An antibody at this site must satisfy an uneven mix of chemistry: helical turns bearing tyrosine and small polar side chains, loops where prolines sit among glutamates, and strands with both acidic and basic groups. It has to cover the nonpolar patches without stranding charges or backbone groups that would otherwise bond to water. The target is a bacterial VOC domain-containing protein, and the binder is an antibody Fv, with VH and VL each numbered sequentially.

Target sequence: MKSNVAHIYLYVSDLKNSYGFYSKFLTFLDYRETVNKDWGFAFNNGGTSIWFEKARPGYVEKGYHRKRIGLNHLAFRVNSKEEVDKFYTEFLNANEIPTLYETPKPFPEYEEGYYAVYFEDPDRIKLEVAYYP

Starting Fv: VH: DVQLQESGPSLVKPSQTLSLTCSVTGDSISIRLWSWIRKFPGNRLEYMGYVDTLGDTYYNPSLKSRISITRDTSKNQYYLDLNSVTTEDTATYYCANLKNGYWGQGTLVTVSA VL: DIVLTQSPATLSVTPGNSVSLSCRASQSVLNAVHWYQQKSHESPRLLIKYASTRVSGIPSRFRGRGRGTRFRLSINSVETEDFGMYFCQQKFRNNRTFGGGTKLEIK

Backbone model:
């Protein structure tokens, strides 16, 4: 039996802010918007859906922190080093989104040919767009 | 329309801290990356640093021991502090959003005894 | 830091002639170079962003090209209002630097 991740569901602190970020980000990666309601939104690329909802009162103030138990980061695979560079130039840099770890760059200590860019969403959720050879 | 205006002293003595304010109208400072740039006599430009949409900063390594950039989103202002100035810090100082080409008019700060 | 070297330092031209300004980066910056014009007593004016994209309202005689480490700004048929300083600026990753500038002056 084999399976794939069907969807990921994220709480966000501000639905409008996150929609402004994720609609551009995910559309660049050829996701399509499938849900847009007062309570949340979702995008799908034909394989995996990504869902977003505003965190409930009382849970927004603690915020997200990637060093707490839970999600460290979310990674998106692309098909070449050139696609990572295109994502960087046409989305991240064009929208003044700073990157982490001086990326895009290779990480030969992990695997030869691996090439990635790391960045954050409005809640500082760590995101990665990468080529895995 | 987005407008930027630098304000602060035009004369600072050596060893003091140069402090400038950029007041922004027409947009919230929390949604953009904001920079400080200076132009020396002789027309050389130096990028000093930025504050980003999350409030994180980047500083030019040549300045990083002396520079601080902060913001106050409630006043829609961001600030430059440059410590321990010398006469070599005499320049016209600009606040800017480089992506959209928004610049203030610039303010000349002279450092002299 | 990424060093941008602009050449020539000064370029004298008769109006109506064409010129080309050079900017070389010490390492690849992909397409992340902007071109600015600064006239006397004015703030810098963004002409070209991301190597080749002309900003709205900039005349078509201004053209940018390049990628990696070599970038050029061309001005076809220079007009009298074009005289002044021209700067390249790189915006790769978090690093930001300006080139030393090229002065475009009347011959």
């Amino acid at each position: 039996m084999k399976s794939n991740v069907a969807h990921i569901y994220l709480y966000v602190s501000d639905l409008k802010n996150s929609y402004g970020f994720y609609s551009k980000f995910l559309t660049f990666l050829d996701y399509r918007e499938t849900v847009n309601k007062d309570w949340g939104f979702a995008f799908n690329n034909g394989g995996t859906s990504i869902w977003f909802e505003k965190a409930r009162p009382g849970y927004v103030e603690k915020g997200y922190h990637r060093k707490r138990i839970g999600l460290n980061h979310l990674a998106f695979r692309v098909n070449s080093k050139e696609e990572v560079d295109k994502f960087y130039t046409e989305f991240l840099n064009a929208n003044e989104i700073p990157t982490l770890y001086e990326t895009p760059k290779p990480f030969p200590e992990y695997e030869e040919g691996y090439y990635a860019v790391y960045f954050e969403d409005p809640d500082r959720i760590k995101l990665e767009v990468a080529y895995y050879p | 329309d987005v407008q930027l205006q630098e304000s602060g002293p035009s004369l600072v003595k050596p060893s003091q801290t140069l402090s400038l304010t950029c007041s922004v109208t027409g947009d919230s400072i929390s949604i953009r990356l904001w920079s400080w740039i200076r132009k020396f006599p002789g027309n050389r430009l130096e990028y000093m640093g930025y504050v980003d949409t999350l409030g994180d900063t980047y500083y030019n390594p040549s300045l990083k021991s002396r520079i601080s950039i902060t913001r106050d989103t409630s006043k829609n202002q961001y600030y430059l502090d440059l410590n321990s100035v010398t006469t070599e810090d005499t320049a016209t100082y600009y606040c800017a959003n480089l992506k959209n080409g928004y610049w203030g008019q610039g303010t000349l700060v002279t450092v002299s005894a | 830091d990424i060093v941008l070297t602009q050449s020539p330092a000064t370029l004298s031209v008769t109006p109506g002639n064409s010129v080309s300004l050079s900017c070389r980066a010490s390492q690849s910056v992909l397409n992340a170079v902007h071109w600015y014009q600064q006239k006397s007593h004015e703030s810098p004016r963004l002409l070209i962003k991301y190597a080749s994209t002309r900003v709205s309202g900039i005349p078509s005689r201004f053209r940018g090209r390049g990628r990696g480490t070599r970038f050029r700004l061309s001005i076809n048929s220079v007009e009298t209002e074009d005289f002044g300083m021209y700067f390249c600026q790189q915006k790769f990753r978090n690093n930001r630097t300006f080139g030393g500038g090229t002065k475009l002056e009347i011959k």

Every structure and every effect on binding described here is computed rather than measured. Each variant is built on and compared with the reference, the best design so far, which is initially the starting Fv.

## Threonine at VL 92

VL F92, in CDR-L3, rests against Y88 on a target helix. What follows from F to T at position 92?

The calculation strongly disfavors it. The variant cannot be placed reliably on the target, so its contacts are unknown. A small, polar threonine probably cannot cover the tyrosine as a phenyl ring does.

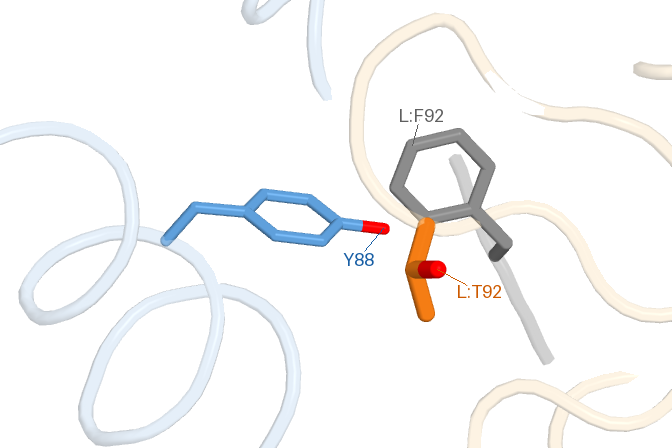
F to T at VL position 92 beside target Y88, with the old side chain gray, the new one orange and target residues blue. The close-ups each come from a single predicted structure, whose polar contacts are dashed; the discussion ignores those that don't recur across predictions.

## Leucine at VL 92

Leucine is hydrophobic but has no ring. How does F to L at position 92 of VL, facing target Y88, fare?

It gives a poorer predicted binder, though the loss is milder than with threonine. The binding geometry is again uncertain. Hydrophobicity alone seems not to replace a flat aromatic face.

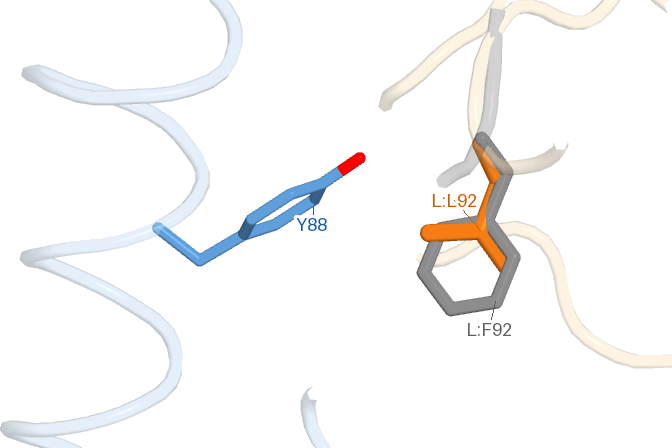
F to L at VL position 92 near target Y88, overlaid on the reference pose.

## Glutamine at VL 94

VL N94, also in CDR-L3, only grazes target loop residues P98 and T99. What does N to Q at position 94 do?

The replacement is predicted to be strongly deleterious, and no dependable pose emerges. Such faint original contacts do not explain the loss. The shorter asparagine may suit the available space or the shape of CDR-L3.

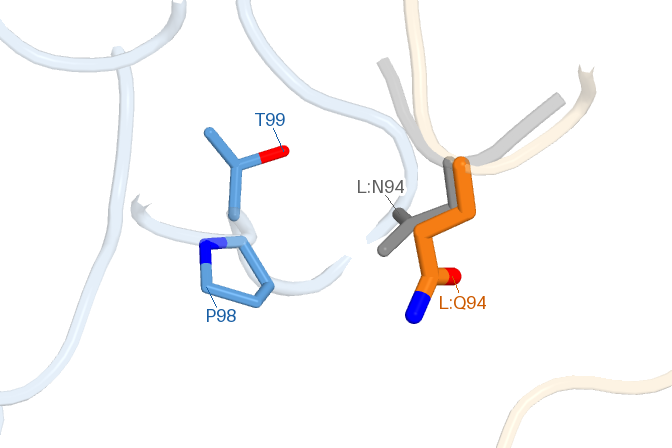
N to Q at VL position 94 near target P98 and T99, overlaid on the reference pose.

## Isoleucine at VL 92

What happens when F to I at position 92 of VL exchanges the ring against target Y88 for a branched hydrocarbon?

Predicted binding is far poorer, with no trustworthy placement. Like threonine, isoleucine branches next to the backbone, which may compound the loss of the ring.

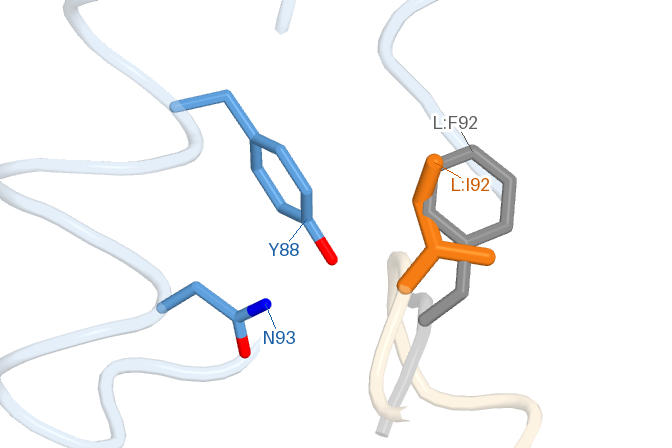
F to I at VL position 92, with target Y88 and N93.

## Arginine at VL 94

N to R at position 94 of VL puts a long, charged side chain where asparagine brushes target P98 and T99. How does it compare?

It is disfavored by the calculation, less severely than glutamine, and its contacts cannot be read with confidence. Both replacements are longer than asparagine, consistent with limited room, although size cannot explain why arginine does less harm.

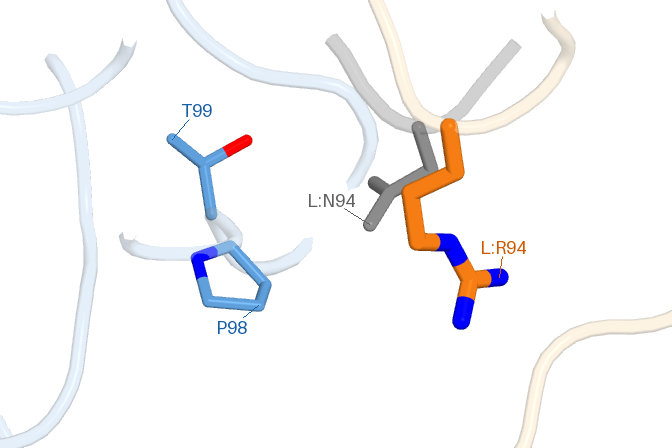
N to R at VL position 94 near target P98 and T99, overlaid on the reference pose.

## Valine at VL 92

What is the effect of F to V at position 92 of VL, which puts a compact hydrophobe in place of the ring touching target Y88?

The variant is a much poorer predicted binder and has no settled pose. Threonine, isoleucine and valine all branch at the beta carbon and all fare worse than leucine, suggesting separate costs for losing the ring and crowding the backbone.

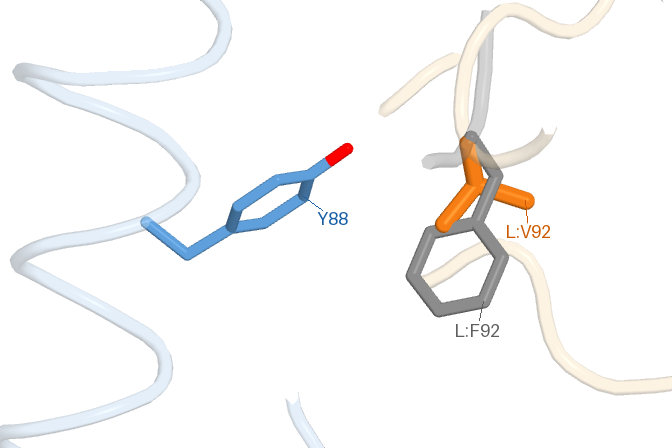
V replaces F at VL position 92 near target Y88, overlaid on the reference pose.

## Tyrosines at VH 33 and 54

VH L33 in CDR-H1 lies against target E96, and VH L54 in CDR-H2 against target P122. What comes of L to Y at position 33 together with L to Y at position 54?

The pair is strongly disfavored by the calculation, and the complex is too uncertain to interpret. A rigid ring may be too bulky at either site, but the effects cannot be separated.

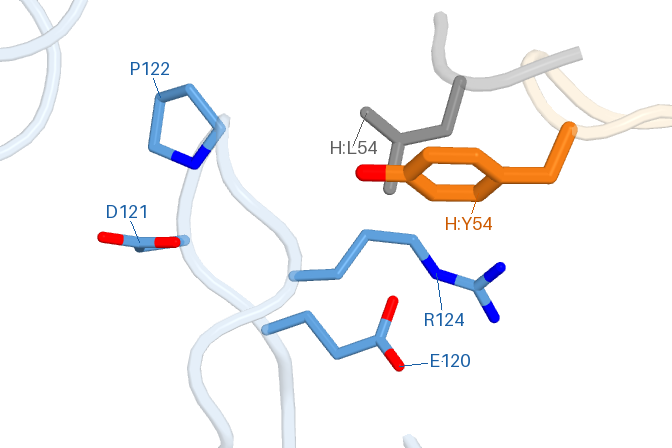
L to Y at VH position 54, with target E120, D121, P122 and R124.

## Phenylalanine at VH 56, histidine at VL 93

VH D56 forms a salt bridge with target R124 while sitting near the like-charged E120. VL R93 hydrogen-bonds through its backbone to target Y88, bonds to the backbone of E102 and P104, and lies along E102 and T103. How does D to F at position 56 fare with R to H at position 93?

The combination is predicted to be deleterious and yields no reliable pose. Phenylalanine cannot form the salt bridge, and histidine lacks arginine's reach, so either could be responsible.

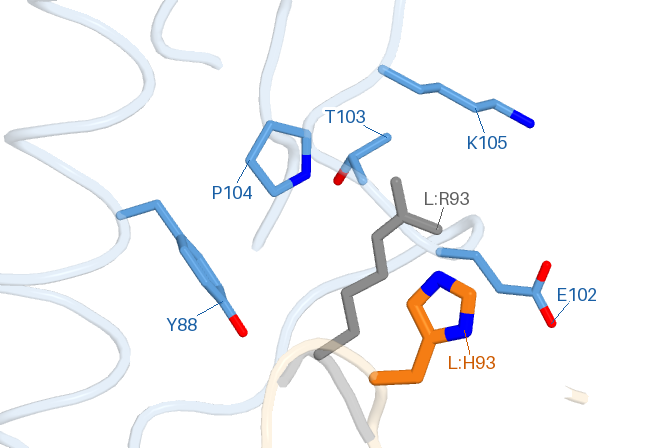
R to H at VL position 93, with target Y88 and E102 through K105.

## Tyrosine at VL 92, histidine at VL 93

VL F92 and R93 both engage target Y88, and R93 also holds the E102 to P104 loop. What results from F to Y at position 92 plus R to H at position 93?

This is a far poorer predicted binder, with an unresolved interface. Histidine appears in both unfavorable pairs, which makes it suspect, but the added tyrosine hydroxyl could also be costly. Neither is tested alone.

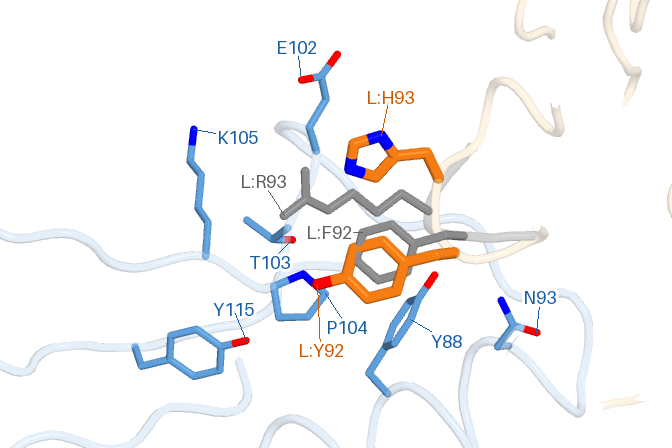
F to Y at VL position 92 and R to H at VL position 93, with target Y88, N93, E102 through K105 and Y115.

## Lysine at VH 33

VH L33 touches the acidic target E96. What does L to K at position 33, bringing the opposite charge, do?

The calculation strongly disfavors it and offers no credible pose. Leucine may supply close nonpolar packing that neither lysine nor the earlier tyrosine reproduces. A nearby acid does not guarantee a useful salt bridge.

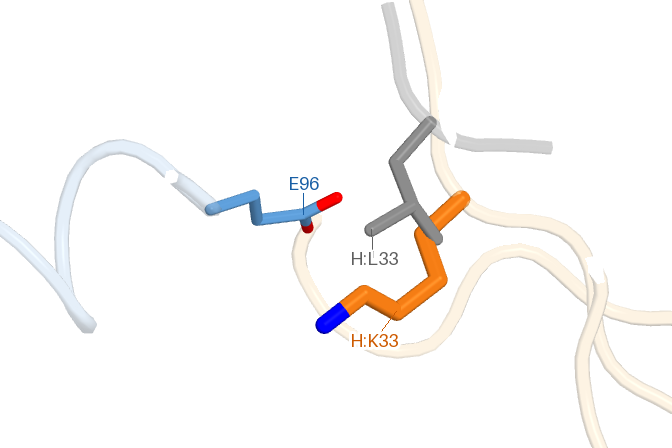
L to K at VH position 33, with target E96.

## Glutamate at VH 56

VH D56 pairs with target R124, close to target E120. How does D to E at position 56 compare?

It is predicted to be neutral, so the reference stays. Glutamate keeps the salt bridge, adds packing against R124 and is no longer close to E120, while VL F92 gains contact with target P104. The shared carboxylate may matter more than its exact reach.

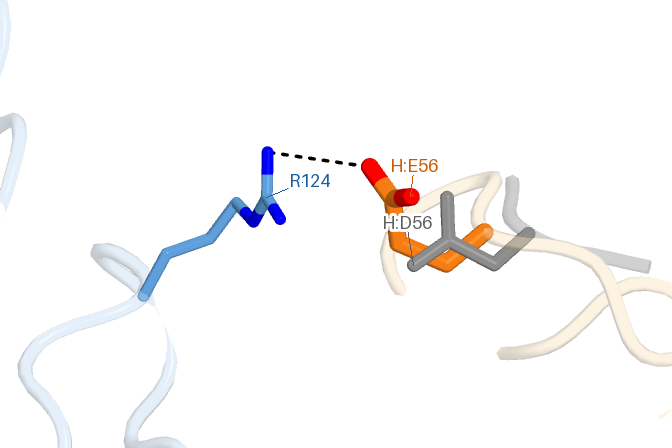
D to E at VH position 56, with target R124.

## Lysine at VL 50

VL Y50, in CDR-L2, covers target N93 and A94 and hydrogen-bonds to the N93 backbone. What follows from Y to K at position 50?

The replacement is predicted to be beneficial and enters the reference. The lysine itself merely skims target T89. VH L54 gains packing and a backbone hydrogen bond with target R124, and VL N94 settles against target P98. Meanwhile, VH K99 loses its bond to the target A94 backbone, and VL K91 loses its packing on target N93 and its bond to that residue's backbone. Removing the ring may let the Fv reseat toward the target's loops and strand.

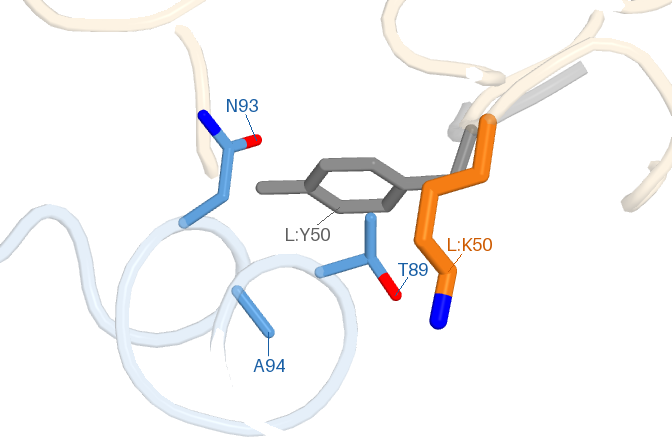
Y to K at VL position 50, with target T89, N93 and A94.

## Valine at VL 32

VL A32, in CDR-L1, makes no consistent target contact. What is the effect of A to V at position 32?

This variant is a better predicted binder and becomes the reference, retaining VL K50. Valine packs against target T89 and N93, while VL N31 loses contact with T89. The extra methyl groups probably fill space along the helix that alanine leaves open.

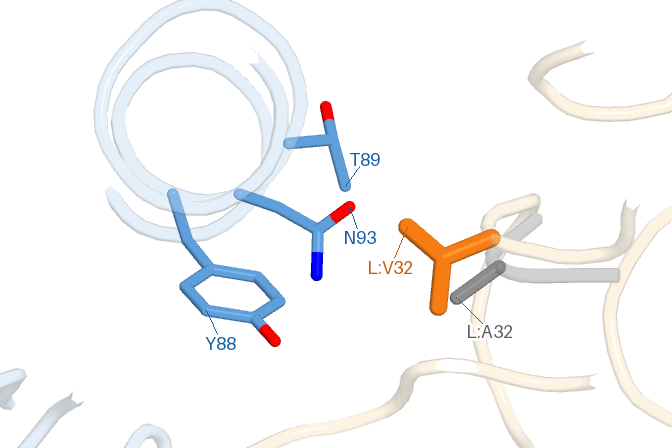
A to V at VL position 32, with target Y88, T89 and N93.

## Leucine at VH 99, glutamine at VL 93

VH K99, in CDR-H3, lies along target A94, N95 and E96, bonding to N95 and, through its own backbone, to E96. VL R93 engages target Y88 and the E102 to P104 loop. How does K to L at position 99 fare with R to Q at position 93?

The pair is disfavored by the calculation and is dropped. Glutamine preserves arginine's contacts, whereas leucine keeps only the packing on E96. That points toward the lost lysine interactions, although removing arginine's charge near E102 could also contribute.

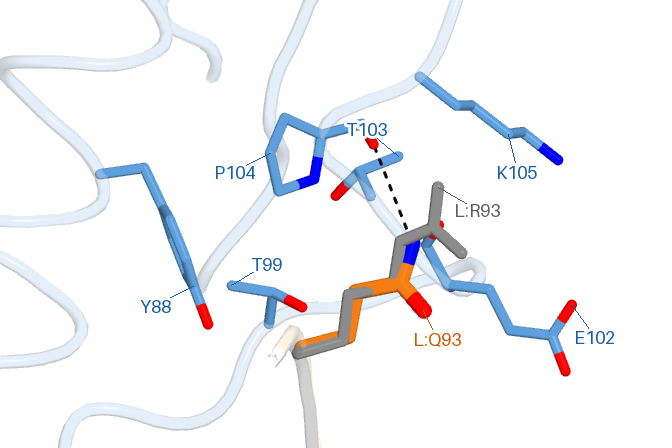
R to Q at VL position 93, with target Y88, T99 and E102 through K105.

## Aspartate at VH 101, arginine at VL 91

VH G101, in CDR-H3, has no lasting target contact, and VL K91 bonds through its backbone to target N93. What comes of G to D at position 101 with K to R at position 91?

The calculation favors the pair, and both replacements are kept. Aspartate still makes no steady target contact, and arginine retains the same backbone bond. These contacts do not explain the gain, and neither replacement can be credited alone.

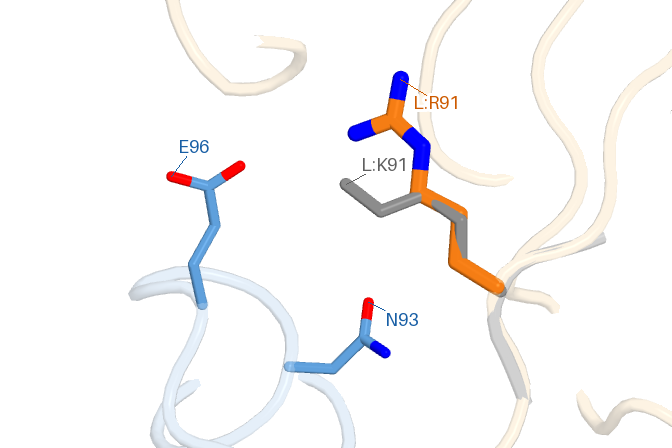
K to R at VL position 91, with target N93 and E96.

## What the predictions favor

That last variant is the best overall, a far better predicted binder than the start, with a confidently modelled interface. It carries VL V32, K50 and R91 and VH D101.

Final Fv: VH: DVQLQESGPSLVKPSQTLSLTCSVTGDSISIRLWSWIRKFPGNRLEYMGYVDTLGDTYYNPSLKSRISITRDTSKNQYYLDLNSVTTEDTATYYCANLKNDYWGQGTLVTVSA VL: DIVLTQSPATLSVTPGNSVSLSCRASQSVLNVVHWYQQKSHESPRLLIKKASTRVSGIPSRFRGRGRGTRFRLSINSVETEDFGMYFCQQRFRNNRTFGGGTKLEIK

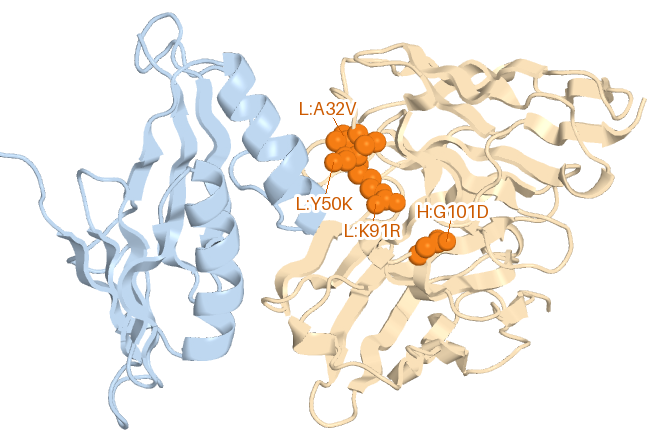
The final complex, with the target pale blue, the binder pale orange and side chains that differ from the start as orange spheres.

Along the target helix, the predictions favor phenylalanine at VL 92 against Y88, valine at VL 32 against T89 and N93, and lysine over tyrosine at VL 50. VL L30 also packs here, though it is never varied. VL 93 holds the target's E102 to P104 loop, apparently through a long hydrogen-bond donor such as arginine, and the short VL N94 meets target P98 and T99.

In VH, the favored arrangement keeps L33 and K99 around target E96, alongside the untested N97. L54 lies against target P122 and R124, and either acid at VH 56 pairs with R124. VH D101 and VL R91 are supported only as a pair.

The predictions argue against nonaromatic and especially beta-branched residues at VL 92, longer side chains at VL 94, and lysine at VH 33. Tyrosines at VH 33 and 54, phenylalanine at VH 56, leucine at VH 99, tyrosine at VL 92 and histidine or glutamine at VL 93 warrant caution, but are disfavored only in combinations.